# Designing a minibinder against a DUF2695 protein

The target was a bacterial DUF2695 domain-containing protein.

Target sequence: MDEKQRKKELTKEFKQKQREAFEQSLPMERVLFEKLFDYLDIKLEENECDDTNKLTREFLTKNKIENNQAVLSWLSENGGYCDCEILANIEEKFD

Starting binder: NIIKKIIDKIVSILLSIFRYLMKKLRPIIRRLAARGLHSGKRRRAKKRAKKIKRGLYRFMHLVIKYRRMRIKERKAKRQQ

A model of the two together, with the target as the first chain:
């Protein structure tokens, strides 16, 4: 077996495991995160970001998310301290 | 399409610059907000910091909308 080919196969397997770990780490369904990003895109046209996660909290309440504090903590740990950062920094992790 | 790939690289650079500037601005704005508006100097500094943040956000708004369009295009292609 070619050593280059073996390294490529191991790299592919490693990246797949990382994607699976990310999905397992999510504090709510991926679909809900995707809806959150659409919501923020619309709401940030109407409202300036106030350096808080106010709009994200409104989304979680509207969608009756019981573990909203876990979701908010996860977002801030991943670089989403405010609504504009959530849209700018967090959505790319779901790409 | 090579033009879209070039634009995507430019967008990535602009978003990196935006992240850097917001990282530097956030502690300044938080310190001013925590202390309130009890001093004229602090009130003026808070207003100036908010103006700078508003300008950065307005500039980056179009960049973020373009990136979101590209993300949705890639999702649509994966589902074909």

All the structures and binding effects that follow were predicted by computation, and none was measured.

## 1. K75R

We began with K75R, in the binder's second helix, where lysine formed a salt bridge with target E34. Computed binding went up, and this mutant became the parent sequence. The arginine only grazed E34, so the contacts did not explain the gain.

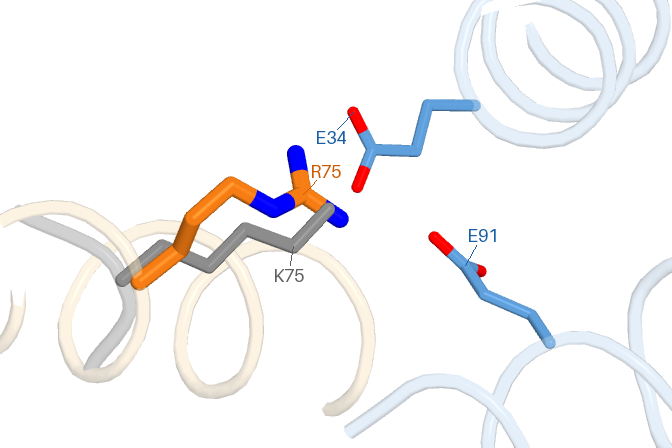
K75R, with the old side chain gray, the new one orange, and target E34 and E91 blue. In every panel, a dashed line is a polar contact in that particular model; the text goes by what most predictions agree on, which may be fewer bonds.

## 2. K53R

K53R made the same exchange earlier in that helix, at a lysine that brushed target D51. The predicted effect was strongly negative, and the parent sequence stood. The mutant could not be placed reliably on the target, leaving the cause unclear.

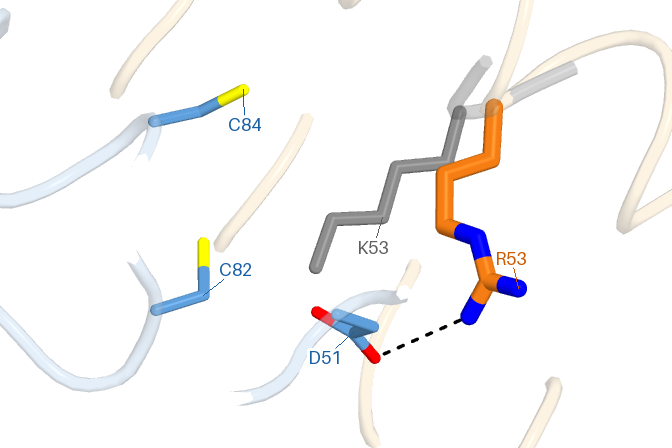
K53R beside target D51, C82 and C84.

## 3. I29K, R58K and R75Q

Next came I29K, R58K and R75Q together. In the first helix, I29 had no lasting target contact, while R58 and R75 lightly touched target E48 and E34, respectively. This mutant was predicted to bind far more weakly and was dropped. No dependable binding mode emerged, and no single substitution could be blamed.

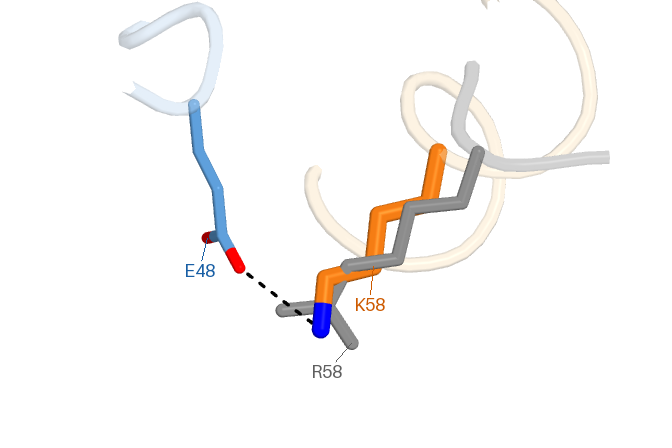
R58K near target E48.

## 4. R68K

R68K shortened an arginine that lay against target F37 and formed salt bridges with D38, D41 and E91. Computed binding went down, so R68 stayed. The binder sat differently, with K68 pairing with target D51 and hydrogen-bonding to the D50 backbone. Arginine's broad guanidinium group probably spanned the original acidic cluster in a way lysine could not.

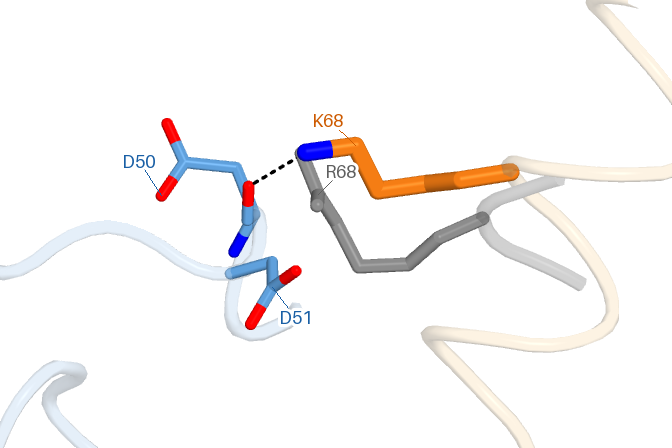
R68K with target D50 and D51, the old binder laid onto the new pose.

## 5. V11T and F18Y

V11T and F18Y changed first-helix residues that had no steady contact with the target. The pair was predicted to stabilize the complex greatly, and both entered the parent sequence. Y18 now rested on target A88, and binder K65 gained packing against target D41, while T11 remained off the interface. The added packing may have helped, though neither substitution was tested alone.

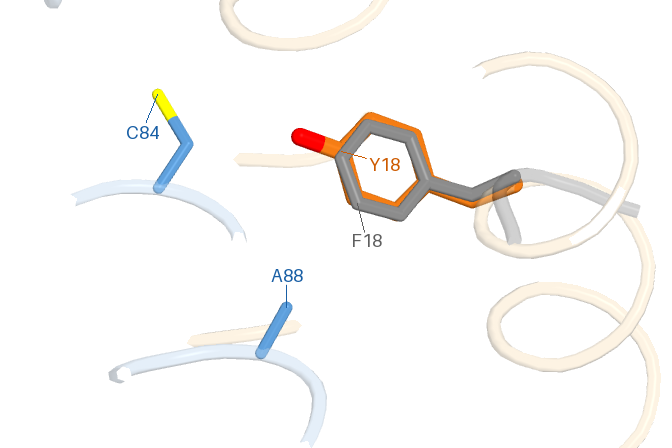
F18Y near target C84 and A88.

## 6. Y57M and R68K

Y57M replaced a tyrosine lying against target L44 and C84, while R68K again altered the arginine at target F37, D38, D41 and E91. Expected to be a much weaker binder, the mutant was discarded. It had no convincing placement. Losing both an aromatic surface and arginine's reach was a plausible cause.

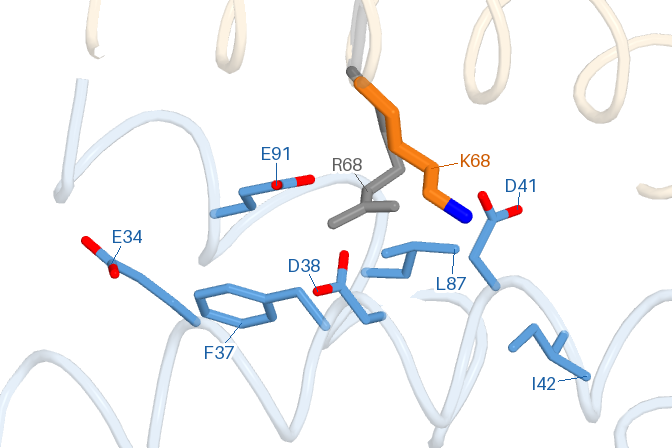
R68K laid onto the earlier pose, among target F37, D38, D41 and E91.

## 7. R58A, R68E and R75L

R58A, R68E and R75L each removed an arginine. In this parent sequence, R58 paired with target E48, R68 with the acidic cluster, and R75 with target E34. Computed binding fell steeply, and none was kept. There was no trustworthy complex to inspect, but a glutamate at 68 would likely be repelled by the target's carboxylates.

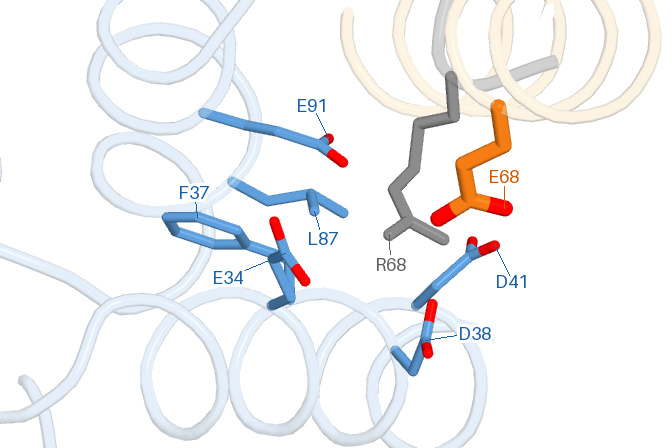
R68E superimposed on the earlier pose, near target D38, D41 and E91.

## 8. K53R

K53R returned, now at a lysine that lay against target D51 and formed a salt bridge with it. The substitution was predicted to destabilize the complex severely and was set aside. Arginine preserved both interactions, but binder Y57 lost contact with target L44. The cost may therefore have arisen away from position 53 itself.

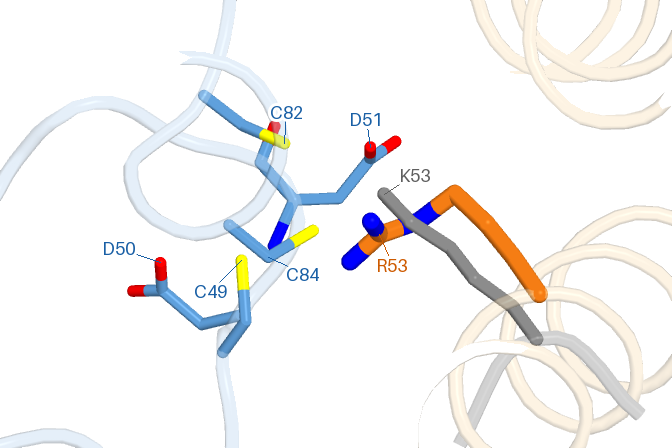
K53R with target D50, D51, C82 and C84.

## 9. I71H

I71H exchanged a second-helix isoleucine that nestled against target E91 and D95. The mutant was predicted to bind much more weakly, and I71 remained. Its position on the target was uncertain. Perhaps the flat, polar ring fitted poorly where a branched aliphatic side chain had been.

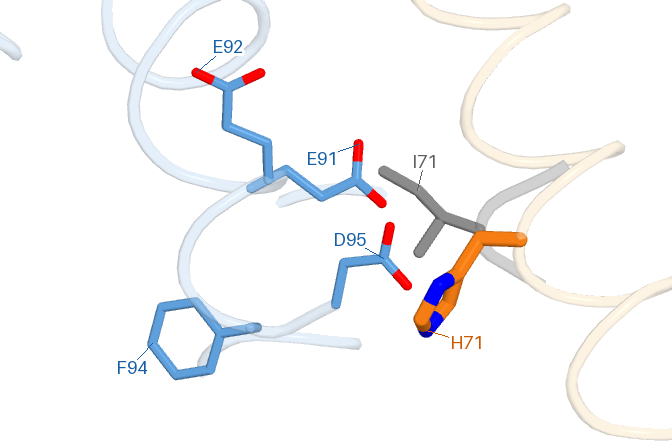
I71H laid onto the earlier pose, beside target E91, E92, F94 and D95.

## 10. I71L

I71L put leucine at that same contact with target E91 and D95. The predicted effect was negative, so isoleucine stayed again. Leucine kept both neighbors and also reached target E92, so lost contacts could not account for the result. Together with histidine, it suggested that isoleucine's particular shape mattered.

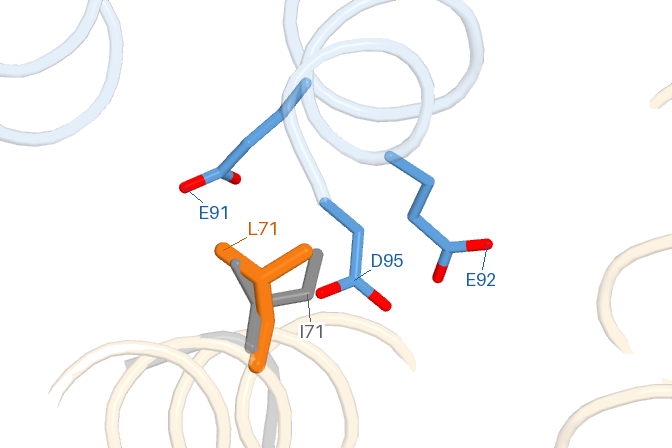
I71L against target E91, E92 and D95.

## 11. K53A and R67A

K53A trimmed the partner of target D51, and R67A trimmed an arginine that paired with target E92 and hydrogen-bonded to the backbone of L87 and A88. Computed binding dropped sharply, leaving the parent sequence unchanged. No clear arrangement was found. Alanine's side chain can make none of those polar interactions, so either loss could have contributed.

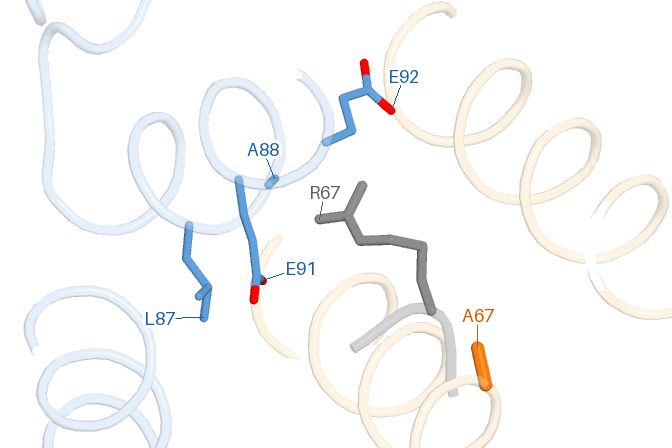
R67A overlaid on the earlier pose, with target L87, A88 and E92.

## 12. R19F, I64L and R68A

R19F, I64L and R68A involved both helices. R19 had hydrogen-bonded to target A88 and N89 and paired with E92, I64 had leaned on target L87, and R68 had held the acidic cluster. The combination was expected to be a far weaker binder and went no further. It lacked a reliable pose, plausibly because the salt bridges from R19 and R68 were gone, though the individual effects could not be separated.

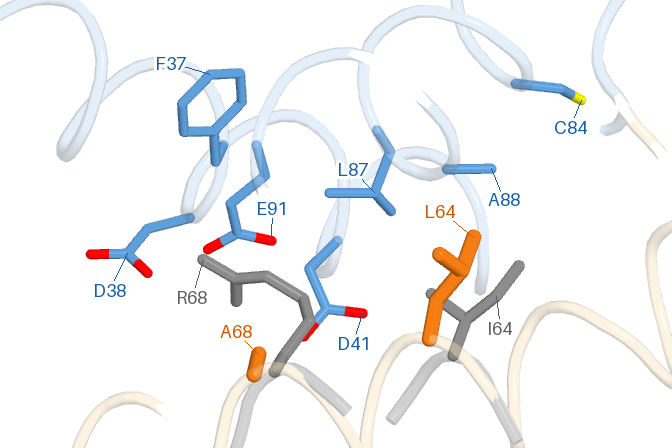
R68A and I64L laid onto the earlier pose, near target F37, D41, L87 and E91.

## 13. K51H, K53L and R54K

K51H, K53L and R54K clustered in the second helix. K51 had no regular target partner, whereas K53 and R54 formed salt bridges with target D51 and E48, respectively. The predicted effect was large and negative, and the mutant was rejected. H51 and L53 made no lasting contact, K54 only skimmed E48, and binder K65 lost its packing on target D41. The missing salt bridges were the likeliest explanation.

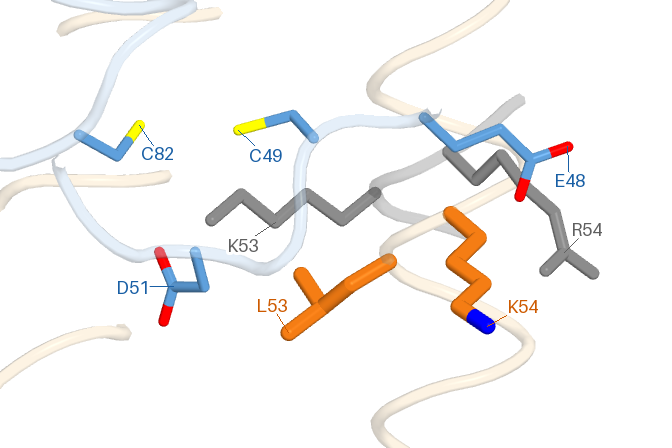
K53L and R54K near target E48 and D51.

## 14. K65A

K65A removed a lysine that bridged target D41 and E45. This alone was predicted to destabilize the complex greatly, so K65 was retained. Alanine reached neither acid. Binder R54 also let go of target E48, and binder H61 of target E45, although binder R30 gained contact with target Y81. The lysine seemed to help seat this stretch of helix.

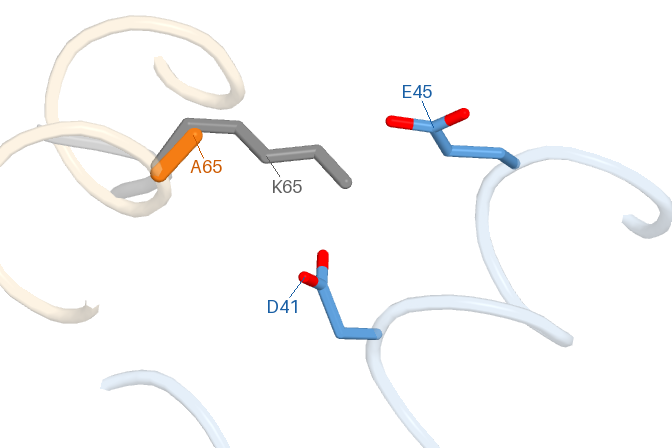
K65A opposite target D41 and E45.

## 15. R26F

Back in the first helix, R26F replaced an arginine that rested on target Y81 and paired with D51 and E85. Computed binding went far down, and R26 stayed. Phenylalanine found no steady partner, and binder R58 lost its salt bridge to target E48. An aromatic ring apparently could not stand in for the charge, even with a tyrosine nearby.

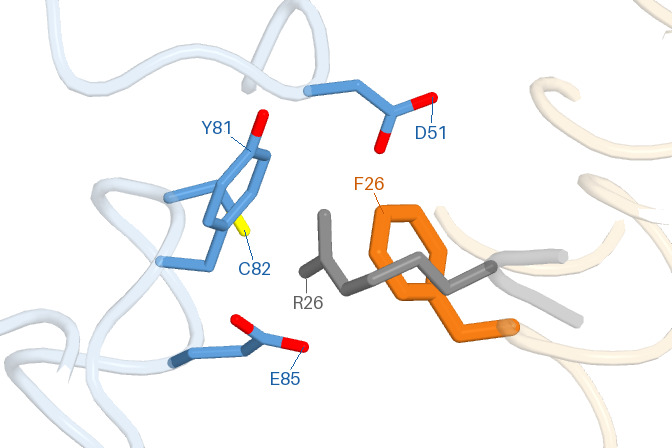
R26F with target D51, Y81 and E85.

## 16. R30K and R75V

R30K changed an arginine that just reached target Y81, and R75V changed one that lay against target E34 in a salt bridge. The mutant was predicted to bind far more weakly and was not carried forward. Its placement was unresolved. Loss of the E34 pairing may have mattered, but R30K could not be excluded.

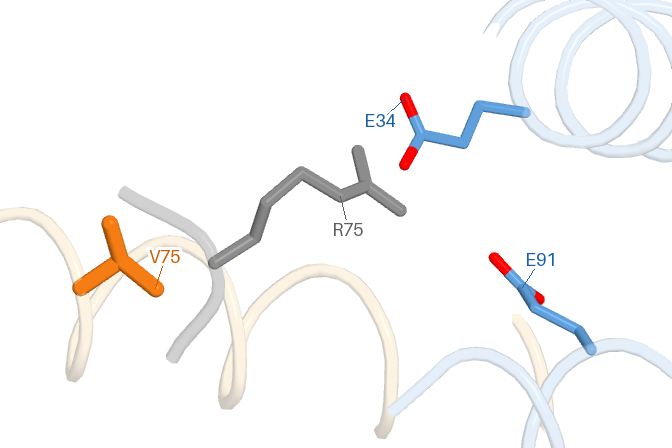
R75V superimposed on the earlier pose, near target E34 and E91.

## 17. K53R, H61K and L62P

K53R, H61K and L62P arrived together. K53 had paired with target D51, H61 had rested against target E45, and L62 had no steady target contact. The mutant was predicted to bind more tightly and became the parent sequence. R53 kept the D51 interactions, K61 added a salt bridge to E45, and P62 stayed off the interface, while binder R78 lost its salt bridge to target D95.

The new charge pair may have driven the gain, but no mutant isolated it. K53R alone had twice lowered computed binding, and proline usually strains a helix, so the result supported only the combination.

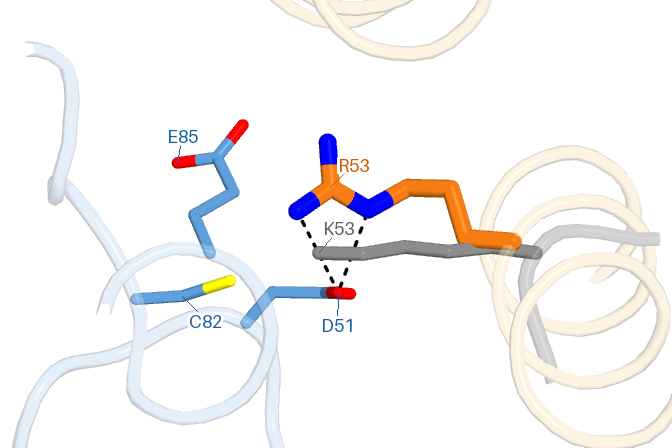
K53R beside target D51, C82 and E85.

## What the target wants from a binder

The best design carried V11T, F18Y, K53R, H61K, L62P and K75R. Its interface was confidently modelled, and it was expected to be a far stronger binder than the starting design.

Final binder: NIIKKIIDKITSILLSIYRYLMKKLRPIIRRLAARGLHSGKRRRAKKRAKKIRRGLYRFMKPVIKYRRMRIKERRAKRQQ

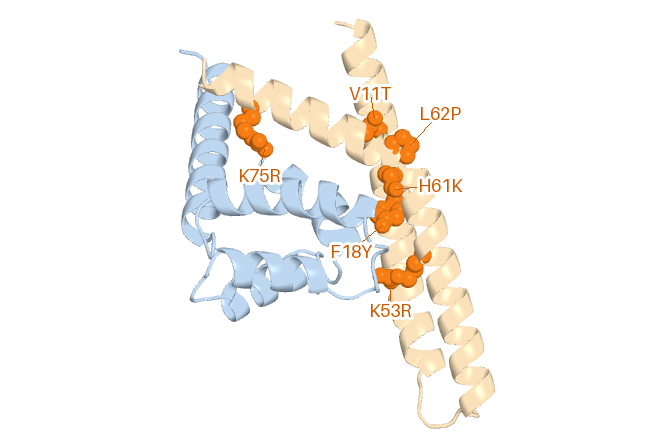
The final complex, with the target pale blue, the binder pale orange, and side chains changed from the start as orange spheres.

Overall, the predictions favored long, positively charged side chains facing this acidic surface. Binder position 68 called for arginine, reaching target D38, D41 and E91. Binder K65 bridged target D41 and E45, and binder R26 engaged target Y81 and E85. Around them, the binder's R19 and R67 met target E92, R53 met D51, R54 and R58 met E48, K61 met E45, and K72, R74 and R75 met D38, D95 and E34, respectively.

Between those charges, the favored design placed aromatic or branched side chains: Y18 on target A88, Y57 on target L44 and C84, I64 on target L87 and A88, and I71 against target E91 and D95. Of these, only I71 was tested alone, and it was preferred to both leucine and histidine.

The predictions argued against neutralizing or reversing the interface's positive charges. They also cautioned against treating lysine and arginine as interchangeable, since the computed effect of that exchange varied with the position and the accompanying substitutions.